# Reshaping a minibinder against a Bdellovibrionales mRNA interferase

The surface covered on this mRNA interferase from Bdellovibrionales was largely nonpolar, built from helices, strands and adjoining loops, with polar and charged groups around it. A 68-residue minibinder lay across it on its second and third helices.

Target: MAAILRGQVYFCDLEPTKGREQAGIRPVLIISQEFYNTPSGTVIAMALTSKEPKVSYPLTHEIKSLKLPKRSWVKISQIRILDSQRLSKCLGQLDVAEVNKIVLGLSKLIT

Starting binder: GPAERLLRIARQLVEMNDTGKYTKEQLMARYKQFGEALKAVAGDRELQMYAIALVFEAELRAEERANQ

Predicted complex (target, then binder):
Amino acid sequence: MAAILRGQVYFCDLEPTKGREQAGIRPVLIISQEFYNTPSGTVIAMALTSKEPKVSYPLTHEIKSLKLPKRSWVKISQIRILDSQRLSKCLGQLDVAEVNKIVLGLSKLIT
Amino acid sequence: GPAERLLRIARQLVEMNDTGKYTKEQLMARYKQFGEALKAVAGDRELQMYAIALVFEAELRAEERANQ
């Protein structure tokens, strides 16, 4: 199985939260590095949305370094720890600089 | 408790990233423990985000040093 890398965007089968849920395959951005992903069997990821948000960085960030079918934003506060088996198709990988800005956005939200 | 364990492991990973004093095997073992500790506090999203931010900031610092 190919390594899962920080900055990659995958379709992910999101597990229902409770009862009637938002089940389905949704894109997520991998923000954890390989040396976490491999030994843990999980990834730390942020949800994407194609609906233009009303809030800006550091809560959201428009993806610019990867062509996706629709304009897409990372929801930086919507972090999921996901079993790596739930990931399916890789849609590509963001530039390192863009990923680093997203990770810094997370830090701004916590401080 | 689980919260204290998670934060302890996060600080160990921060130190490992900041100093570079580890083997690859040691680093991967600590990240495995980090994953387990994150799962143990699954109901506390804010704590998970805090611990993740601490570790990821240290990873960025380590990356910057390596690029110089």
């Amino acid at each position: 199985m190919a390594a899962i890398l920080r900055g990659q965007v995958y379709f992910c089968d999101l597990e229902p939260t409770k009862g009637r849920e938002q089940a389905g395959i949704r894109p997520v951005l991998i923000i954890s590095q390989e040396f976490y992903n491999t030994p843990s069997g999980t990834v730390i990821a942020m949800a994407l949305t194609s609906k233009e948000p009303k809030v800006s960085y550091p809560l959201t960030h428009e993806i610019k370094s990867l062509k996706l079918p629709k304009r897409s934003w990372v929801k930086i506060s919507q972090i999921r720890i996901l079993d790596s088996q739930r990931l399916s198709k890789c849609l590509g990988q963001l530039d390192v600089a863009e990923v680093n800005k997203i990770v810094l956005g997370l830090s701004k939200l916590i401080t | 408790g689980p919260a204290e364990r998670l934060l302890r492991i996060a600080r160990q990973l921060v130190e490992m990233n900041d100093t570079g004093k580890y083997t690859k095997e040691q680093l991967m073992a600590r990240y495995k423990q980090f994953g387990e500790a994150l799962k143990a506090v699954a109901g506390d999203r804010e704590l998970q985000m805090y611990a993740i931010a601490l570790v990821f900031e240290a990873e960025l610092r380590a990356e910057e040093r390596a690029n110089q």

At the outset, the binder's second helix covered target F35, Y36 and P39. Its third ran from target I79, past I44, to the helix bearing V103, S107 and I110. All structures and binding outcomes here came from computational prediction, not measurement. Each candidate carried two swaps in the binder and was compared with the working design, the best one so far.

## I52K and E57Q

The first candidate combined I52K with E57Q, and predicted affinity fell steeply. Binder I52 had rested on target I44, while E57 had hydrogen-bonded to target S107. The variant had no reliable pose, so its contacts could not be read, but a charged lysine would plausibly be costly against that isoleucine.

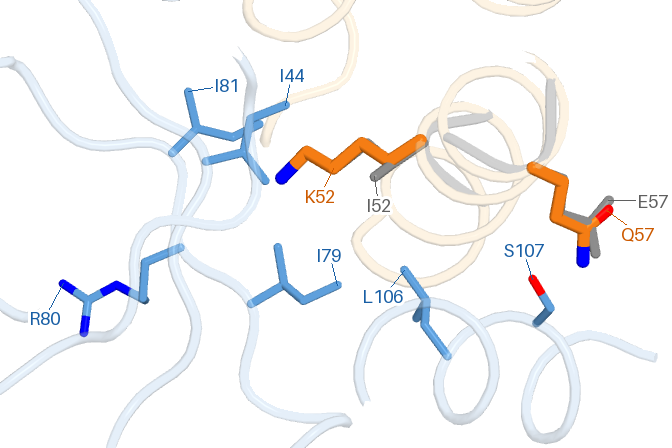
I52K and E57Q laid onto the earlier pose near target I44, I81 and S107, with old side chains gray, new ones orange and target residues blue. Here and below, any dashes link polar atoms that lie close in one sampled model; the discussion ignores those that don't recur across predictions.

## F56Q and E57K

With F56Q and E57K, predicted binding was greatly reduced. The phenylalanine had covered target I31, S32, I44 and V103. Glutamine hydrogen-bonded to the I31 backbone but let go of S32 and I44, and the lysine only grazed target S107. The new bond apparently could not repay the lost packing and the lost bond to serine.

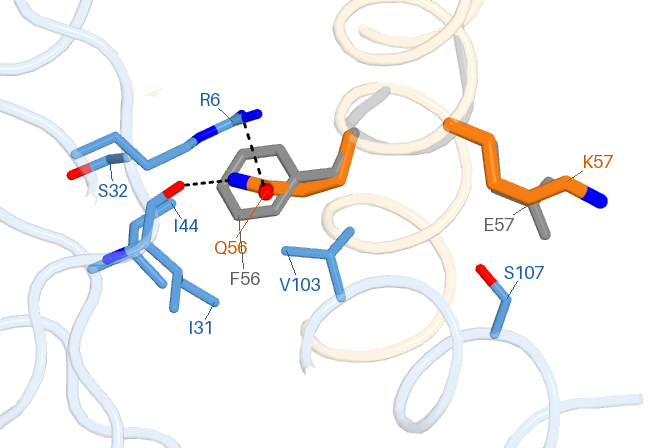
F56Q and E57K beside target I31, S32, I44, V103 and S107.

## F34M and Q48E

Predicted affinity fell when F34M was paired with Q48E. Methionine scarcely reached target Y36, where the phenylalanine had packed, while glutamate settled more fully against target I81 than glutamine had. Either losing a ring or pressing a charge against a nonpolar residue could have been responsible.

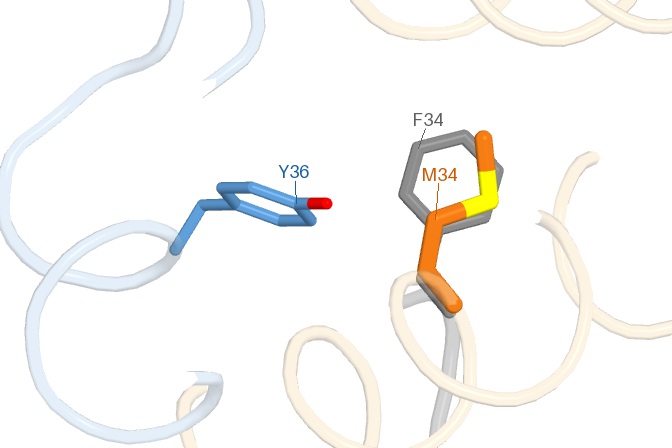
F34M next to target Y36.

## F34Y and E63M

F34Y with E63M left predicted binding essentially unchanged, and neither was kept. Tyrosine preserved the packing on target Y36, consistent with a preference for a ring there. Methionine, like the glutamate before it, only skimmed target V96 and N100, and also brushed R6 and Q33.

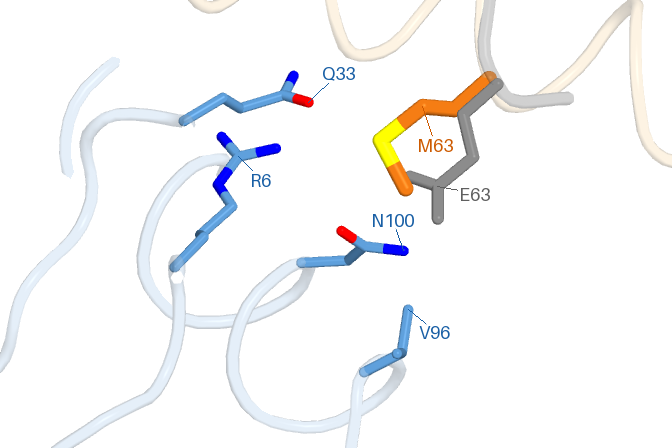
E63M among target R6, Q33, V96 and N100.

## F56M and E57Y

The candidate carrying F56M and E57Y showed a large rise in predicted affinity. Methionine held target I31, S32 and I44 but gave up V103. Tyrosine packed on target S107 without the glutamate's hydrogen bond. Elsewhere, binder Q48 and I52 gained packing on target I81, and binder M49 shifted from target I110 to L106.

A flexible nonpolar chain beside a broad ring may have let the helix seat better, although the two contributions could not be separated. Both swaps entered the working design.

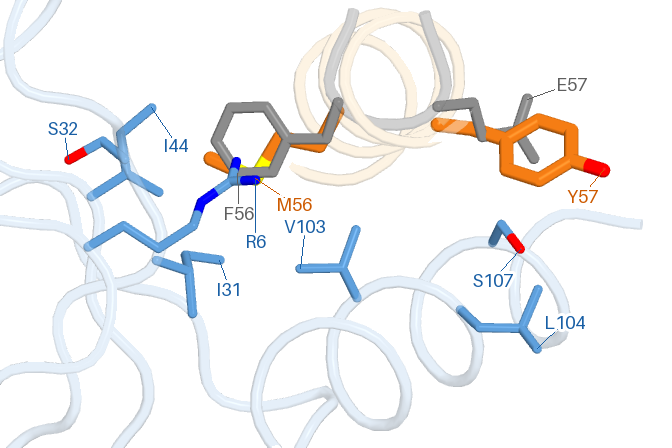
F56M and E57Y with target I31, S32, I44, V103, L104 and S107.

## Y31F and L54M

Y31F and L54M together reduced predicted binding sharply. Phenylalanine packed on target F35 and Y36 just as tyrosine had, and methionine loosened the leucine's contact with target I110. These modest differences did not explain so large a loss.

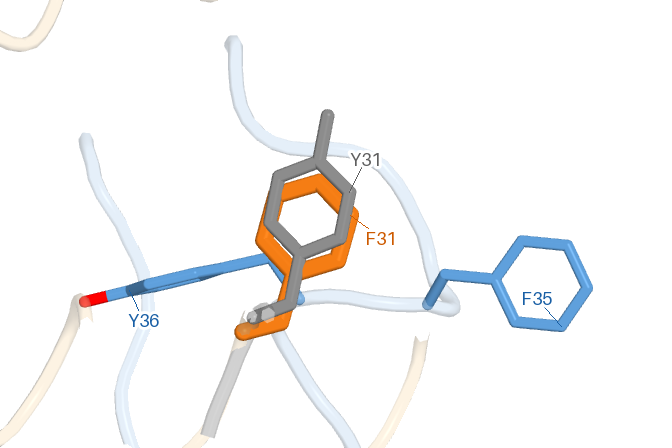
Y31F against target F35 and Y36.

## R45F and E63D

Predicted affinity dropped a long way with R45F and E63D. In the working design, binder R45 formed a salt bridge with target E21 and a hydrogen bond to the I79 backbone, despite the like charge of target R80 nearby. Phenylalanine could make neither and merely brushed S77 and I79. Aspartate stayed as marginal as glutamate at target V96 and N100, making the arginine's removal the likelier cause.

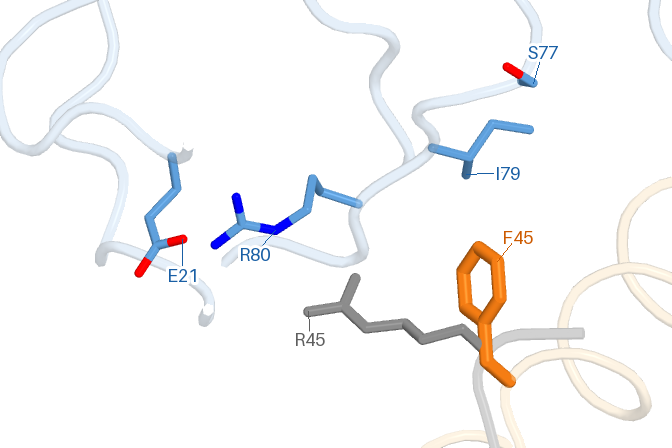
R45F near target E21, S77, I79 and R80.

## L38F and L60F

Introducing L38F and L60F greatly reduced predicted binding. Binder L38 had fitted against target Y36 and I81, and L60 against target N100 and L104. No dependable pose emerged, so crowding by one or both rings remained only an inference.

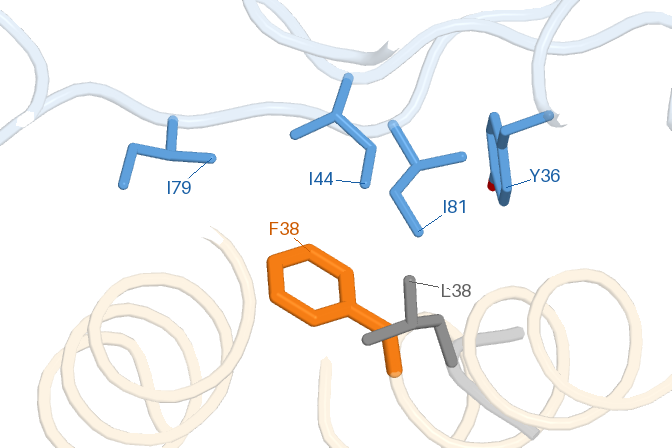
L38F with target Y36, I44, I79 and I81.

## R45M and Y57W

For R45M with Y57W, predicted affinity fell heavily. Methionine lost the arginine's polar links and hardly reached target I79. Tryptophan kept target S107 and extended to L104, but binder L60 lost its own contact with L104. The larger ring may simply have displaced its neighbour.

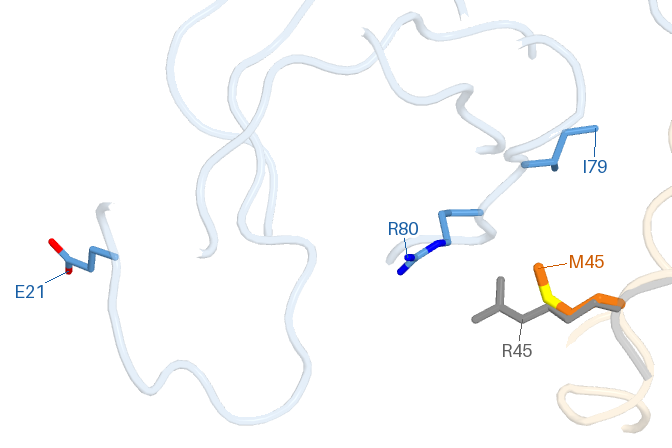
R45M near target E21, I79 and R80.

## R45I and M56L

R45I and M56L left predicted binding much reduced. Isoleucine found no lasting partner, while leucine retained target I31 but lost S32 and I44, perhaps lacking methionine's reach. Every nonpolar replacement of binder R45 had accompanied a large loss, though always alongside another swap.

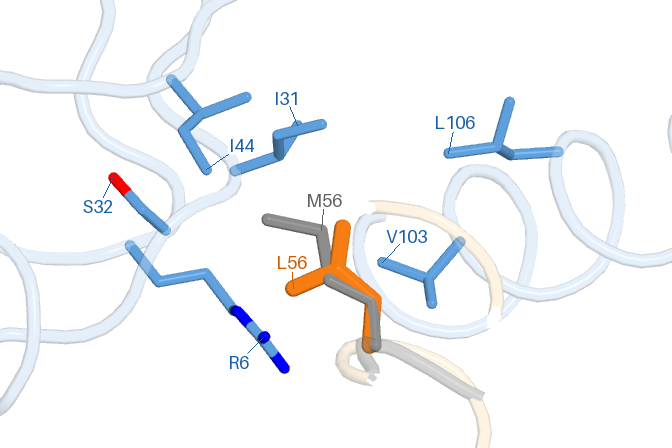
M56L among target I31, S32, I44 and V103.

## M49R and E63N

Predicted binding was about the same after M49R and E63N, so the working design stayed. Methionine had packed on target S77, I79 and L106; arginine kept only S77, adding a hydrogen bond to its backbone. Asparagine remained at the fringe of target N100. Binder E59 gained a hydrogen bond to target Q33, while binder R45 lost its bond to I79. The gains and losses seemed to cancel.

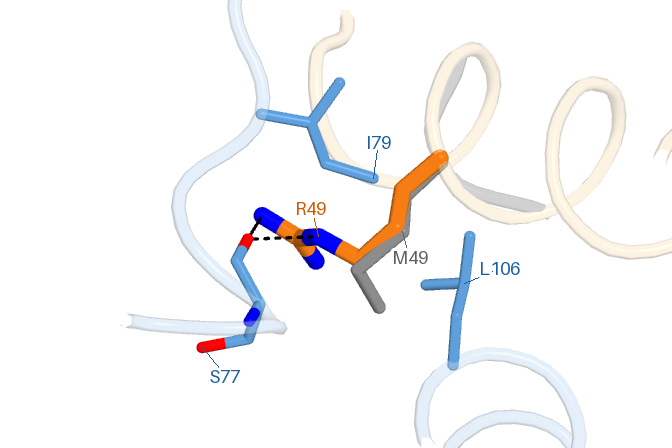
M49R beside target S77, I79 and L106.

## M49F and E59I

The pairing of M49F with E59I brought a steep fall in predicted affinity. Phenylalanine kept the methionine's partners and added target L109 and I110. Isoleucine packed on target Q33 but gave up the glutamate's salt bridge to target R6. Binder K32 also left target P39, and binder R45 lost its backbone bond. Wider nonpolar coverage apparently did not offset these losses, and the ring may itself have shifted the fit.

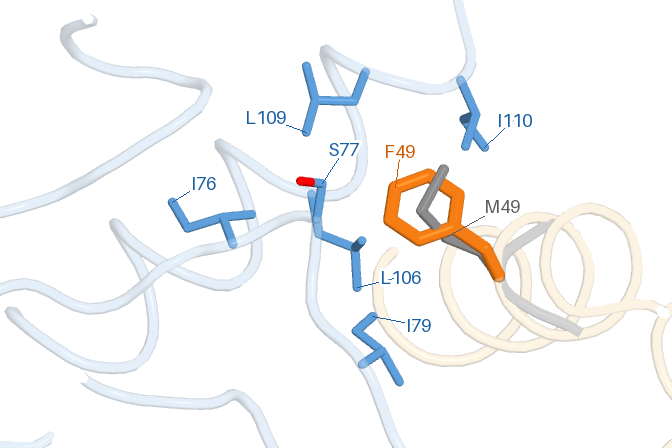
M49F with target S77, I79, L106, L109 and I110.

## E59V and L60K

E59V plus L60K reduced predicted binding severely, and the complex could not be placed with confidence. Valine could not reproduce the salt bridge to target R6, and lysine put a charge where leucine had lain on target N100 and L104. Either could have been disruptive.

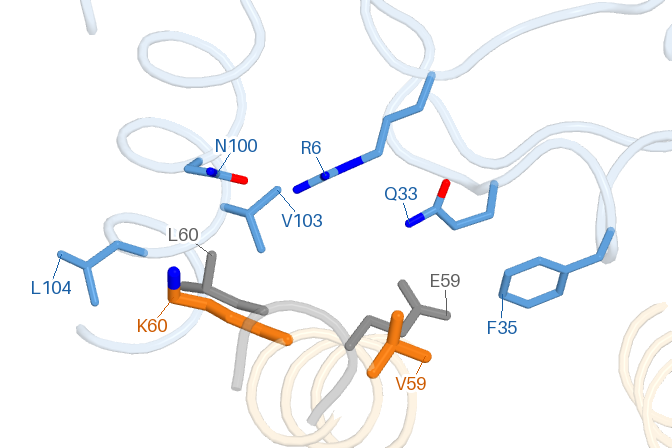
E59V and L60K near target R6, Q33, N100, V103 and L104.

## F34Q and Y57P

With F34Q and Y57P, predicted affinity fell a great deal. The swaps removed the rings resting on target Y36 and S107, and no trustworthy pose remained. Proline, which lacks a backbone amide hydrogen, probably also disturbed the binder's third helix.

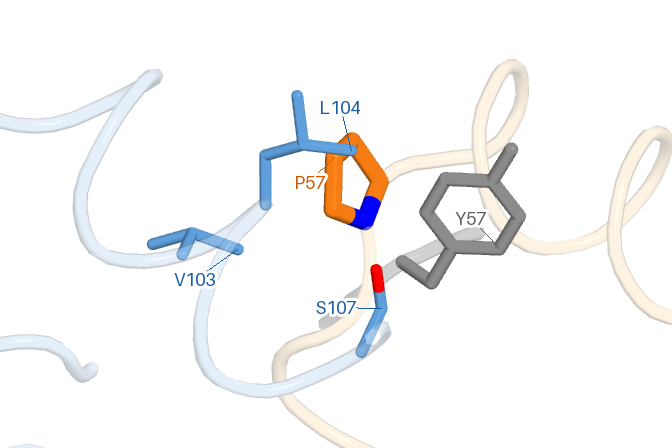
Y57P laid onto the earlier pose beside target V103, L104 and S107.

## M49K and E63Q

M49K together with E63Q improved predicted binding. Lysine gave up the methionine's contact with target L106 but hydrogen-bonded to the S77 backbone and still packed on I79, which arginine had not. Glutamine turned a glancing contact into a hydrogen bond with target N100, something the shorter asparagine had not managed.

Binder E59 again gained its bond to target Q33 and binder R45 lost its bond to I79. Both shifts had also occurred with M49R and E63N, so the advantage probably lay in the new side chains themselves. The pair was carried into the working design.

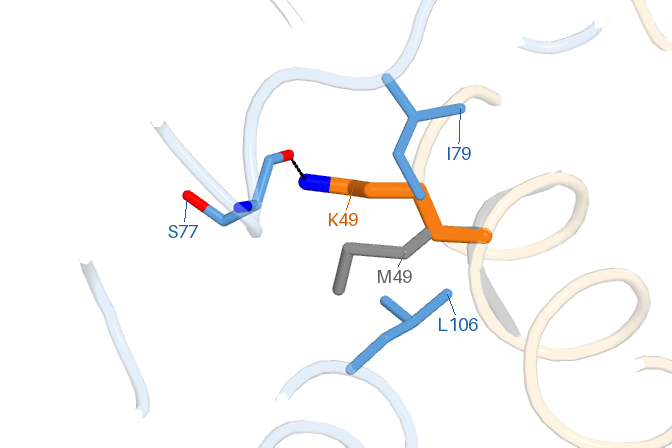
M49K beside target S77, I79 and L106.

## I52V and L54N

I52V and L54N made no clear difference to predicted binding and were not adopted. Valine stayed on target I44 and traded I81 for I79, while asparagine largely withdrew from target I110. Binder R45 picked up target K18, and binder K49 reached target L106. These additions may have compensated, or the leucine's contact may have mattered little.

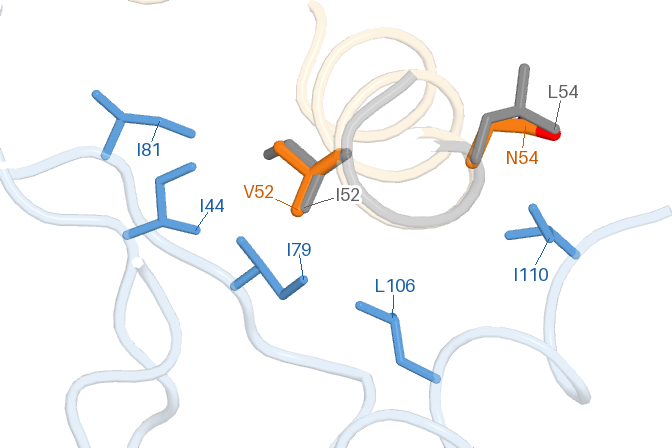
I52V and L54N with target I44, I79, I81, L106 and I110.

## The resulting design

The best design carried M49K, F56M, E57Y and E63Q. Its predicted affinity was far above that of the starting binder, and its interface was modelled with confidence.

Final binder: GPAERLLRIARQLVEMNDTGKYTKEQLMARYKQFGEALKAVAGDRELQKYAIALVMYAELRAQERANQ

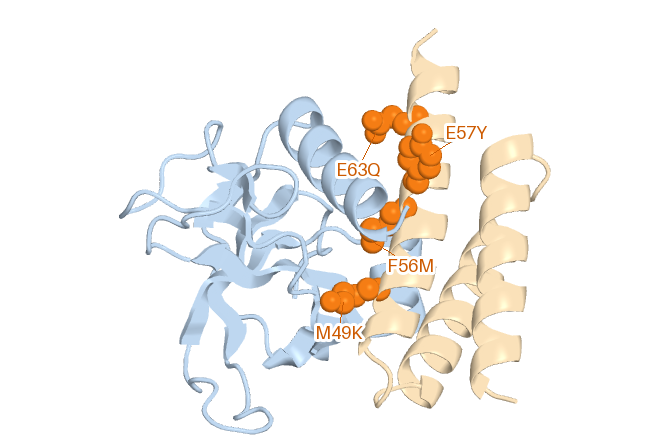
The whole final complex, with the target pale blue, the binder pale orange and the side chains that differ from the start as orange spheres.

## What this target wants from a binder

The predictions favored a nonpolar centre: isoleucine or valine at binder position 52 against target I44, methionine at 56 spanning target I31, S32 and I44, and tyrosine at 57 over target L104 and S107. Leucines at 38 and 60 flanked it. On the second helix, tyrosine at 31 and an aromatic ring at 34 covered the patch formed by target F35 and Y36.

Around the rim, they favored polar side chains with enough reach: lysine at 49 for the target S77 backbone, glutamate at 59 for target R6 and Q33, and glutamine at 63 for target N100. Arginine at 45 was worth retaining, although its contacts varied between designs.

Since swaps always came in pairs, the warnings remained provisional. The predictions argued against lysine at 52 or 60, phenylalanines in place of the flanking leucines, proline within the third helix, and nonpolar replacements for the charges at 45 and 59.